How does a binder hold a surface made mostly of loops, where nonpolar side chains lie among charged ones and exposed backbone needs hydrogen-bond partners? This site on fungal aspartate-semialdehyde dehydrogenase poses that problem to a nanobody. Every structure and change in binding here is computed rather than measured.

Target sequence: MAPQAPINVGILGATGTVGQRFILLLSTHPFFKIHALGASSRSAGHPYVKAVKWKQASPIPETVREMIVQECKPEGAFKDCGVVFSGLDADVAGDIGMVVSDRIIP

Starting nanobody: QVQLVESGGGLVRTGGSLRLSCAASGSNFKNYYFKWYRQAPGLQREWIATISRRGYTAYASSVEGRFTGSRENEETVYLYLNNLEPEDTAVYYCEVTNYDTDEGYWGQGTQVTVSS

Structure prediction before any mutation:
Amino acid sequence: MAPQAPINVGILGATGTVGQRFILLLSTHPFFKIHALGASSRSAGHPYVKAVKWKQASPIPETVREMIVQECKPEGAFKDCGVVFSGLDADVAGDIGMVVSDRIIP
Amino acid sequence: QVQLVESGGGLVRTGGSLRLSCAASGSNFKNYYFKWYRQAPGLQREWIATISRRGYTAYASSVEGRFTGSRENEETVYLYLNNLEPEDTAVYYCEVTNYDTDEGYWGQGTQVTVSS
């Protein structure tokens, strides 16, 4: 039976404007669950609500407010993500994008 | 008066394990999150783990996969140190920070020494 459980999703560049947009779009998605938020080393280790300068008209989703920002790296929390969305430049996203390609969702 | 007390440090051989505890008292810690730091001799204090009120975690690359943080309740967090190496020798500190006010408190630290 095909899995009906939500797919864990990671977001790179989660504090940037593109990352904030991904959070809004994914927070209500029926098939995805936001599992990991990655950003710069300056933001890593802080609760998302403390690390982000939130610029979206809708409020920060309650499901991500207290999540702890991760360093953008392939190990750790991102290892458990089936899909990763990136707001980072192509050079940084390339290494993690290759890992996401190996986890293409059916 | 807020106090944070770390405990559980000690001397352990390479490959060994320890469990550190951080106990906070003197306030209501419902809206606080905890961090673990360490400071080796001659180096700057290094962030190593954060544990939110709801148990979300993040780890520094230097300890990812070896250290695990957990939160027992509003006042107590643990840090499980596994596969310890001599480079992990340091004083380990906990910090608690209020989500709303950003007011924070530090413990006095607990020494971890890893022998070869």

Numbering runs sequentially along each chain, not by an antibody scheme. Residues belong to the binder unless assigned to the target. Each round edits the running best, initially the starting nanobody.

In CDR2, Arg54 grazes target Glu62 and Glu66, and Ala58 rests on target Ile68. In CDR3, Tyr99 lies against target Pro47 and Glu66 and makes a backbone hydrogen bond to target Lys50. Would you expect R54I/A58F/Y99L to help engagement? No, it is predicted to hinder it severely, leaving no reliable pose. Phenylalanine may crowd position 58, or leucine may cover less surface than tyrosine.

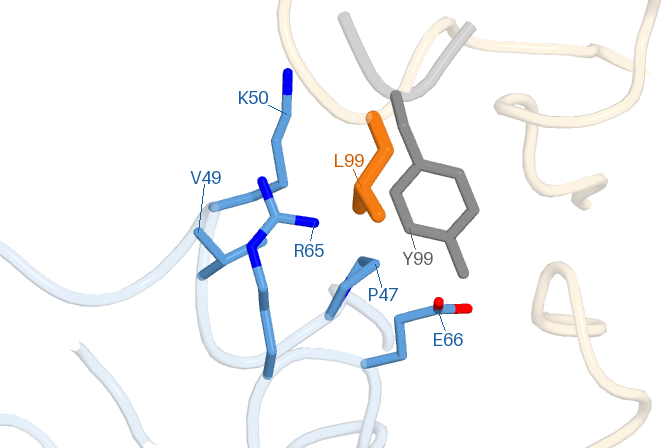
Y99L is shown with the old side chain gray, the new one orange, and target Pro47, Val49, Lys50, Arg65 and Glu66 blue. Throughout, dashed lines are the polar contacts of just the one model drawn; only those that persist from model to model count as bonds in the text.

In CDR2, Arg53 forms a salt bridge with target Glu66, and Tyr59 a backbone hydrogen bond with target Lys73. Would R53F/Y59F lose grip? No, its predicted grip stays about the same. Both phenylalanines only brush those partners, but a new salt bridge from Asp100 to target Arg65 may compensate. The edits are dropped.

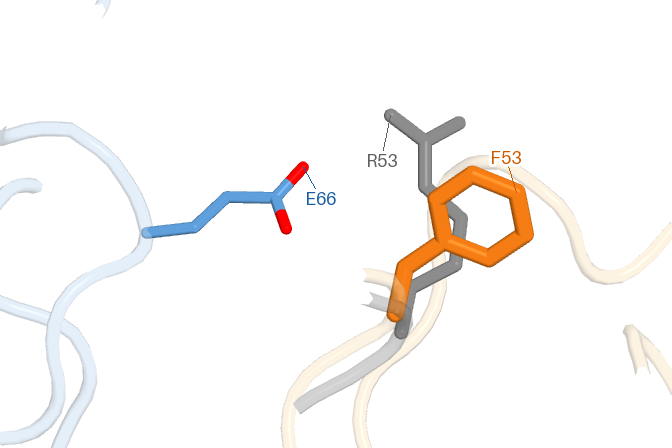
R53F appears beside target Glu66.

Besides Tyr59's bond to target Lys73, consider CDR3, where Asp100 grazes target Lys50 and Asp102 forms a salt bridge with it. Could Y59R/D100G/D102S cost some grip? Yes, the modelled grip loosens greatly. Gly100 still grazes the lysine, Ser102 hydrogen-bonds to it, and Arg59 merely brushes target Gln70. Bonds from Thr57 and Ser61 to target Gln70 and Glu71 disappear. Making the binder more positive near two target lysines may be responsible.

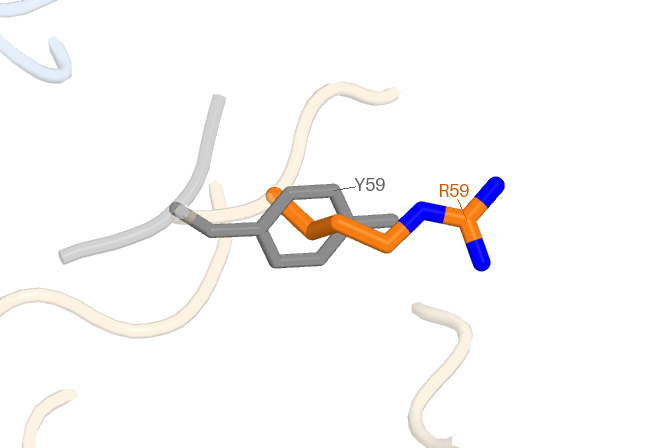
Y59R has no target residue close enough to draw.

Arg53 pairs with target Glu66, which Arg54 only skims. Is R53S/R54K an improvement or a regression in binding? A predicted improvement, and it becomes the running best. Ser53 hydrogen-bonds to the glutamate while Lys54 settles against it. A short donor may leave room for its positive neighbor to approach, though neither edit is tested alone.

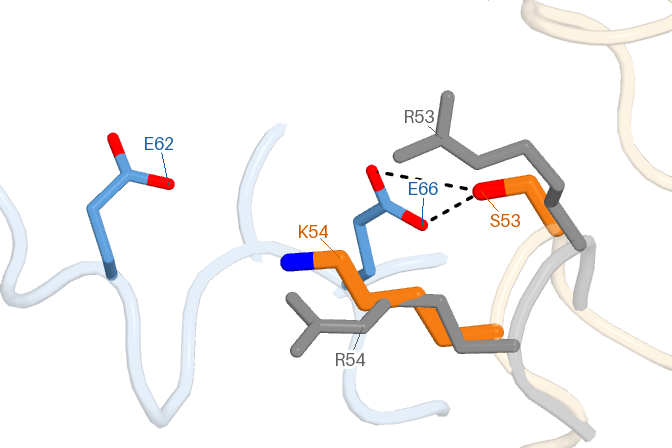
R53S/R54K is shown with target Glu62 and Glu66.

Lys30 and Asn31 in CDR1 make no lasting target contact. Would you expect K30S/N31D to help? No, predicted engagement seems unaffected, and the running best stands. The replacements also stay off the target, probably explaining why the charge change is tolerated.

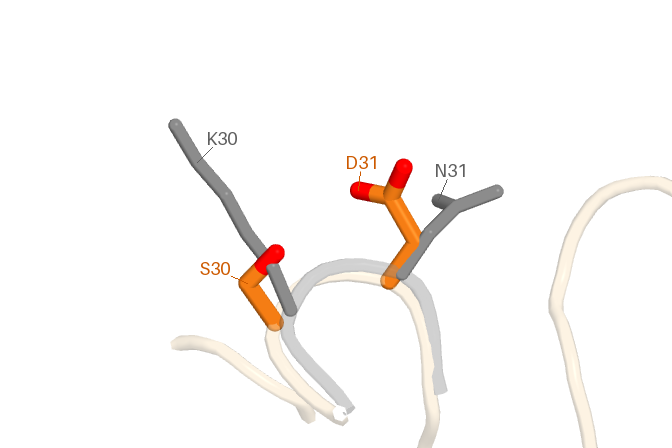
K30S/N31D is drawn with no target residue in range.

In CDR2, Ser52 touches target Ile68 and Tyr56 covers target Glu66 and Met67, while CDR3's Asp102 pairs with target Lys50. If S52Y/Y56I/D102Y were made, would it lose grip? Yes, its predicted grip would loosen sharply, with no dependable pose. Crowding at 52, the missing ring at 56 and the lost charge at 102 could each contribute.

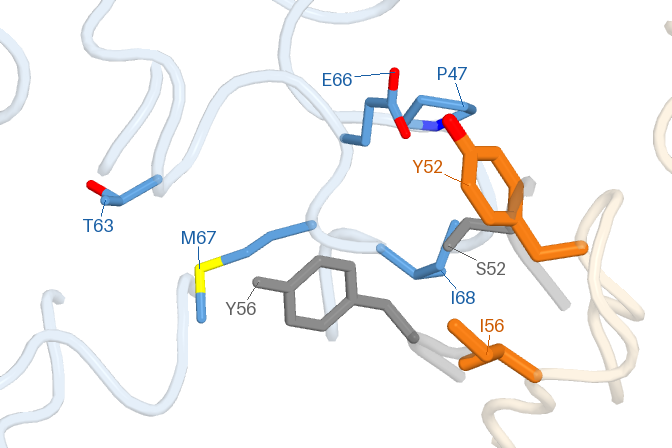
S52Y/Y56I appears among target Pro47, Thr63, Glu66, Met67 and Ile68.

Lys54 leans on target Glu66, and Ala58 on target Ile68. Could K54R/A58D cost some grip? Yes, a great deal is predicted to go, and no convincing pose remains. Since arginine at 54 is compatible with the starting pose, suspicion falls on Asp58, which would press a charge against a nonpolar side chain.

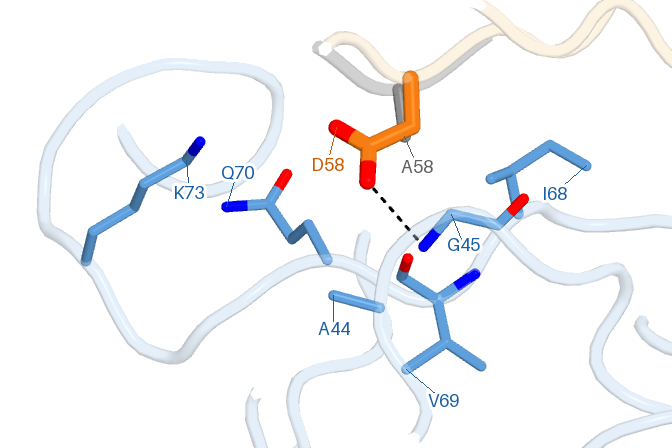
A58D is shown with target Ala44, Gly45, Ile68, Val69, Gln70 and Lys73.

Neither Asn28 nor Asn31 in CDR1 steadily touches the target. Is N28S/N31D an improvement or a regression? Neither; its computed binding is on par, and it is not kept. The new residues likewise find no partner.

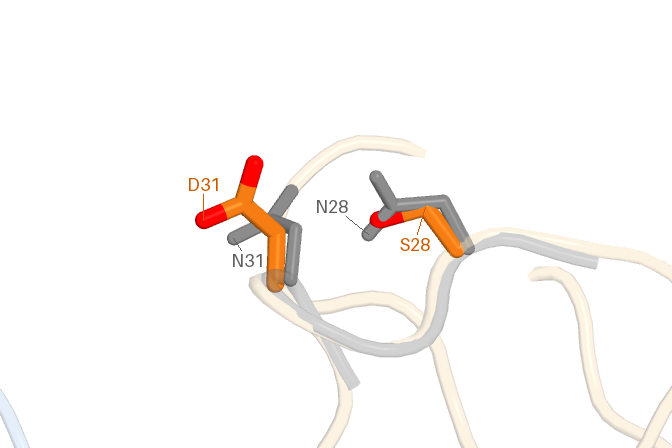
N28S/N31D appears without any nearby target residue.

Ser53 and Lys54 both engage target Glu66, while Ala58 meets target Ile68. Would you expect S53D/K54G/A58S to help? No, engagement is predicted to suffer badly, and the pose becomes uncertain. Asp53 may repel the glutamate just as the lysine's favorable charge disappears, and Ser58 adds polarity to a nonpolar contact.

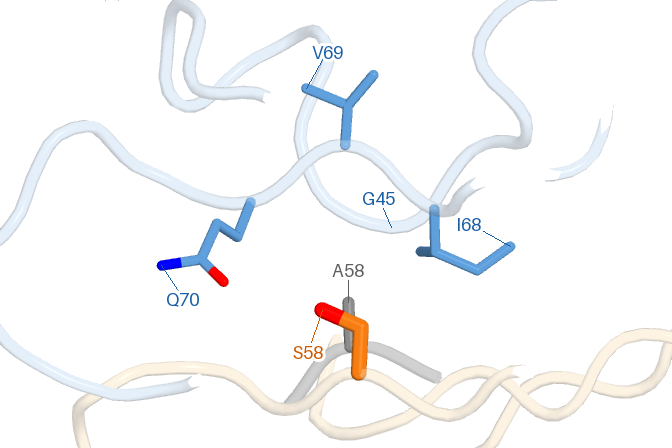
A58S sits beside target Gly45, Ile68, Val69 and Gln70.

Thr50 in CDR2 nestles against target Gly45 and hydrogen-bonds to its backbone; like Ser52, it also touches target Ile68. Would T50N/S52F lose grip? Yes, the modelled grip is far looser, with no trustworthy pose. Asparagine lacks threonine's methyl group, and phenylalanine may not fit where serine does.

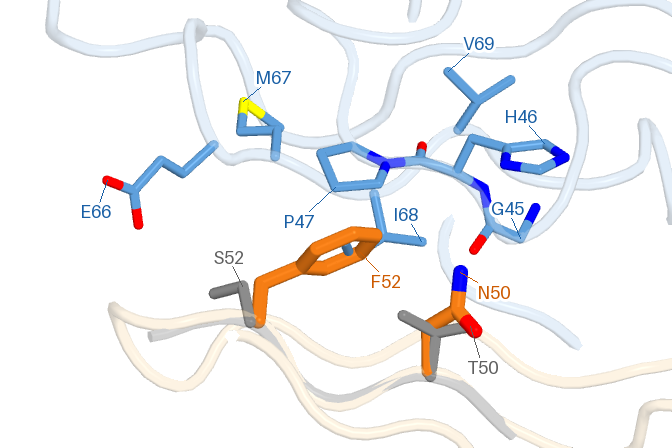
T50N/S52F is overlaid on the earlier design's pose, near target Gly45, His46, Pro47 and Ile68.

Tyr33 in CDR1 lies against target Pro47, and Ser52 against target Ile68. Could Y33K/S52A cost some grip? Yes, the predicted loss is large, and the binder cannot be placed reliably. Aromatic rings pack well against proline, so losing the tyrosine is a plausible cause, although Ala52 cannot be cleared.

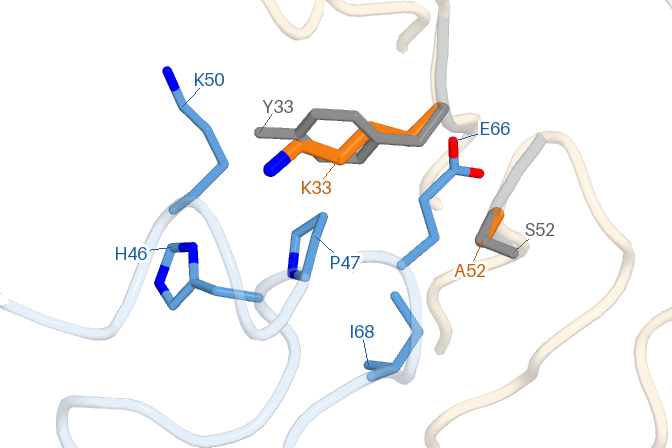
Y33K/S52A is overlaid on the earlier design's pose, with target His46, Pro47, Lys50, Glu66 and Ile68.

Tyr56 covers target Glu66 and Met67. Tyr99 contacts target Pro47, Lys50 and Glu66, hydrogen-bonding to the latter two. Is Y56L/Y99H an improvement or a regression? A steep predicted regression, without a credible pose. The smaller side chains probably cannot replace two broad rings around the glutamate.

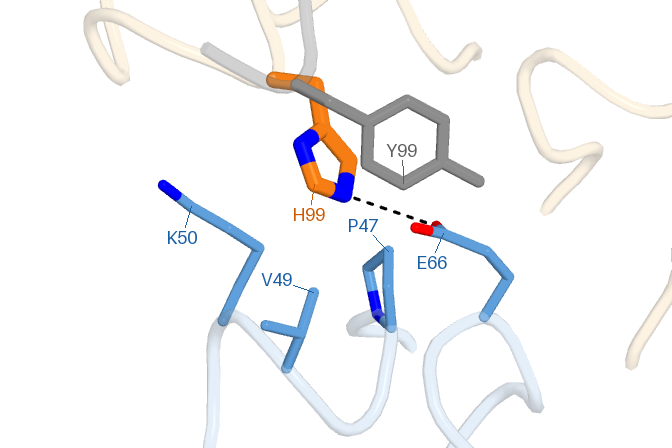
Y99H is shown with target Pro47, Val49, Lys50 and Glu66.

Consider again Ser53 and Lys54 at target Glu66, and Ala58 at target Ile68. Would you expect S53I/K54P/A58S to help? No, computed engagement is far poorer, and the pose shifts. Ser58 keeps the isoleucine contact and hydrogen-bonds to target Gln70, but Ile53 and Pro54 hold nothing, and Thr50, Ser52 and Tyr56 each lose packing. Removing the glutamate's polar partners, or stiffening the loop with proline, may unseat CDR2.

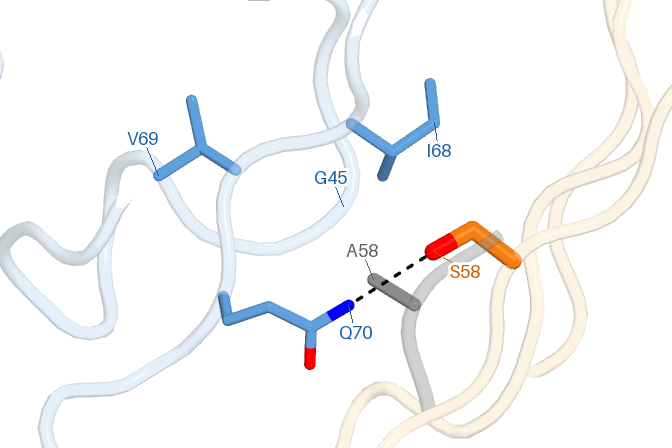
A58S is drawn with target Gly45, Ile68, Val69 and Gln70.

Ser52 touches target Ile68, whereas Asn31 and CDR3's Asn98 have no steady target partner. Would N31D/S52G/N98A lose grip? No, its predicted grip tightens, and it becomes the running best. Gly52 scarcely reaches target Ile68, but Tyr56 now lies against that residue. Ala98 and Thr101 make backbone hydrogen bonds to target Lys50, replacing Tyr99's, while Lys54 leaves target Glu66. Smaller residues may let both loops resettle. N31D has appeared in neutral pairs, so the other edits are likelier contributors, though neither is isolated.

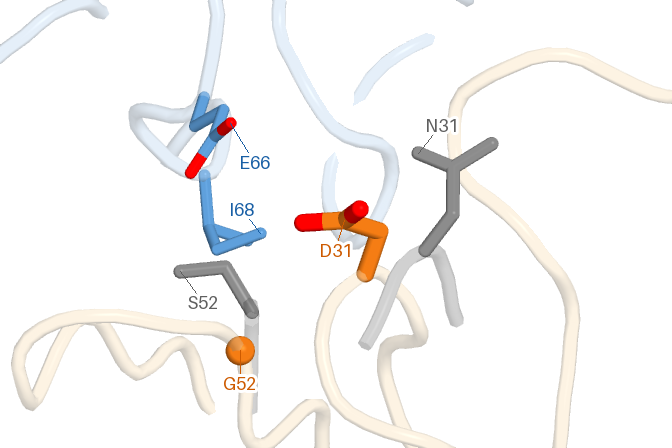
N31D/S52G appears with target Glu66 and Ile68.

Asn28 in CDR1 and Gly104 in CDR3 lack stable target contacts. Could N28S/G104S cost some grip? No, the modelled grip stays much as before, probably because neither serine engages the target. The running best is unchanged.

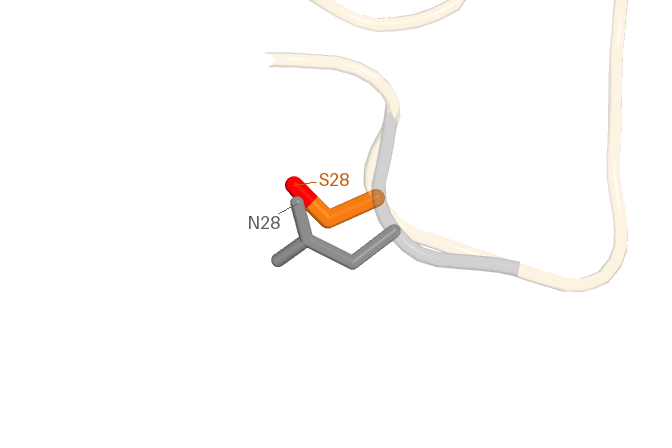
N28S has no target residue within drawing distance.

Ser53 hydrogen-bonds to target Glu66, Tyr56 spans target Glu66, Met67 and Ile68, and Ala58 meets that same isoleucine. Is S53K/Y56R/A58L an improvement or a regression? A large predicted regression, with no settled pose. Lysine might suit the glutamate, but losing the ring and enlarging position 58 may outweigh any attraction.

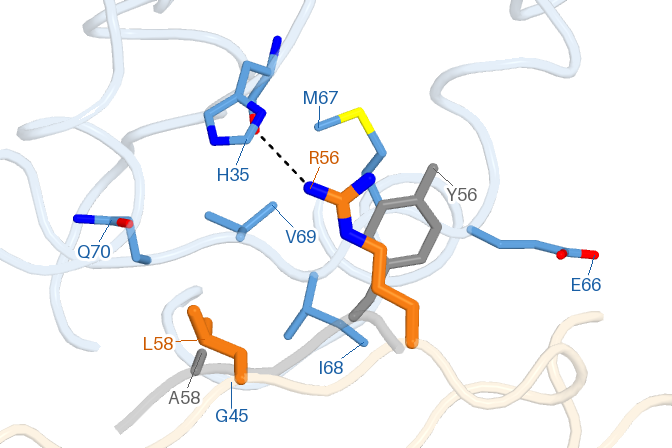
Y56R/A58L is shown among target residues including Gly45, Glu66, Met67, Ile68 and Gln70.

The best design overall carries N31D/S52G/R53S/R54K/N98A. It is predicted to bind far better than the start, with a confidently modelled interface.

Final sequence: QVQLVESGGGLVRTGGSLRLSCAASGSNFKDYYFKWYRQAPGLQREWIATIGSKGYTAYASSVEGRFTGSRENEETVYLYLNNLEPEDTAVYYCEVTAYDTDEGYWGQGTQVTVSS

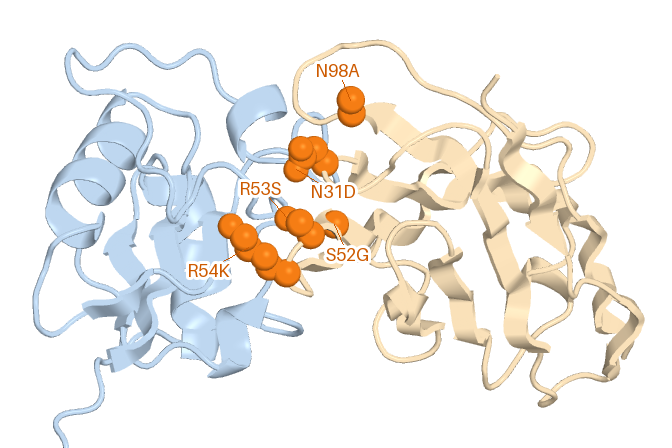
The final complex shows the target in pale blue and the binder in pale orange, with side chains changed from the start as orange spheres.

What, then, does this target want? The predictions favor tyrosines at 33 and 99 against target Pro47, and at 56 across target Glu66, Met67 and Ile68. Around that isoleucine they favor compact residues: Thr50, which also bonds to the backbone of target Gly45, Gly52 and Ala58. For polar contacts, they favor Ser53 at target Glu66 with lysine beside it, and Asp102 plus backbone bonds from Ala98 and Thr101 at target Lys50. Thr57, Tyr59, Ser61 and Glu64 hold the target's stretch from Gln70 to Lys73.

The predictions argue against bulk at 52, bulk or polarity at 58, replacing the three packing tyrosines, and an acid facing target Glu66, though each warning rests on combined edits. The edits tried at 28, 30, 31 and 104, outside the interface, appear to matter little.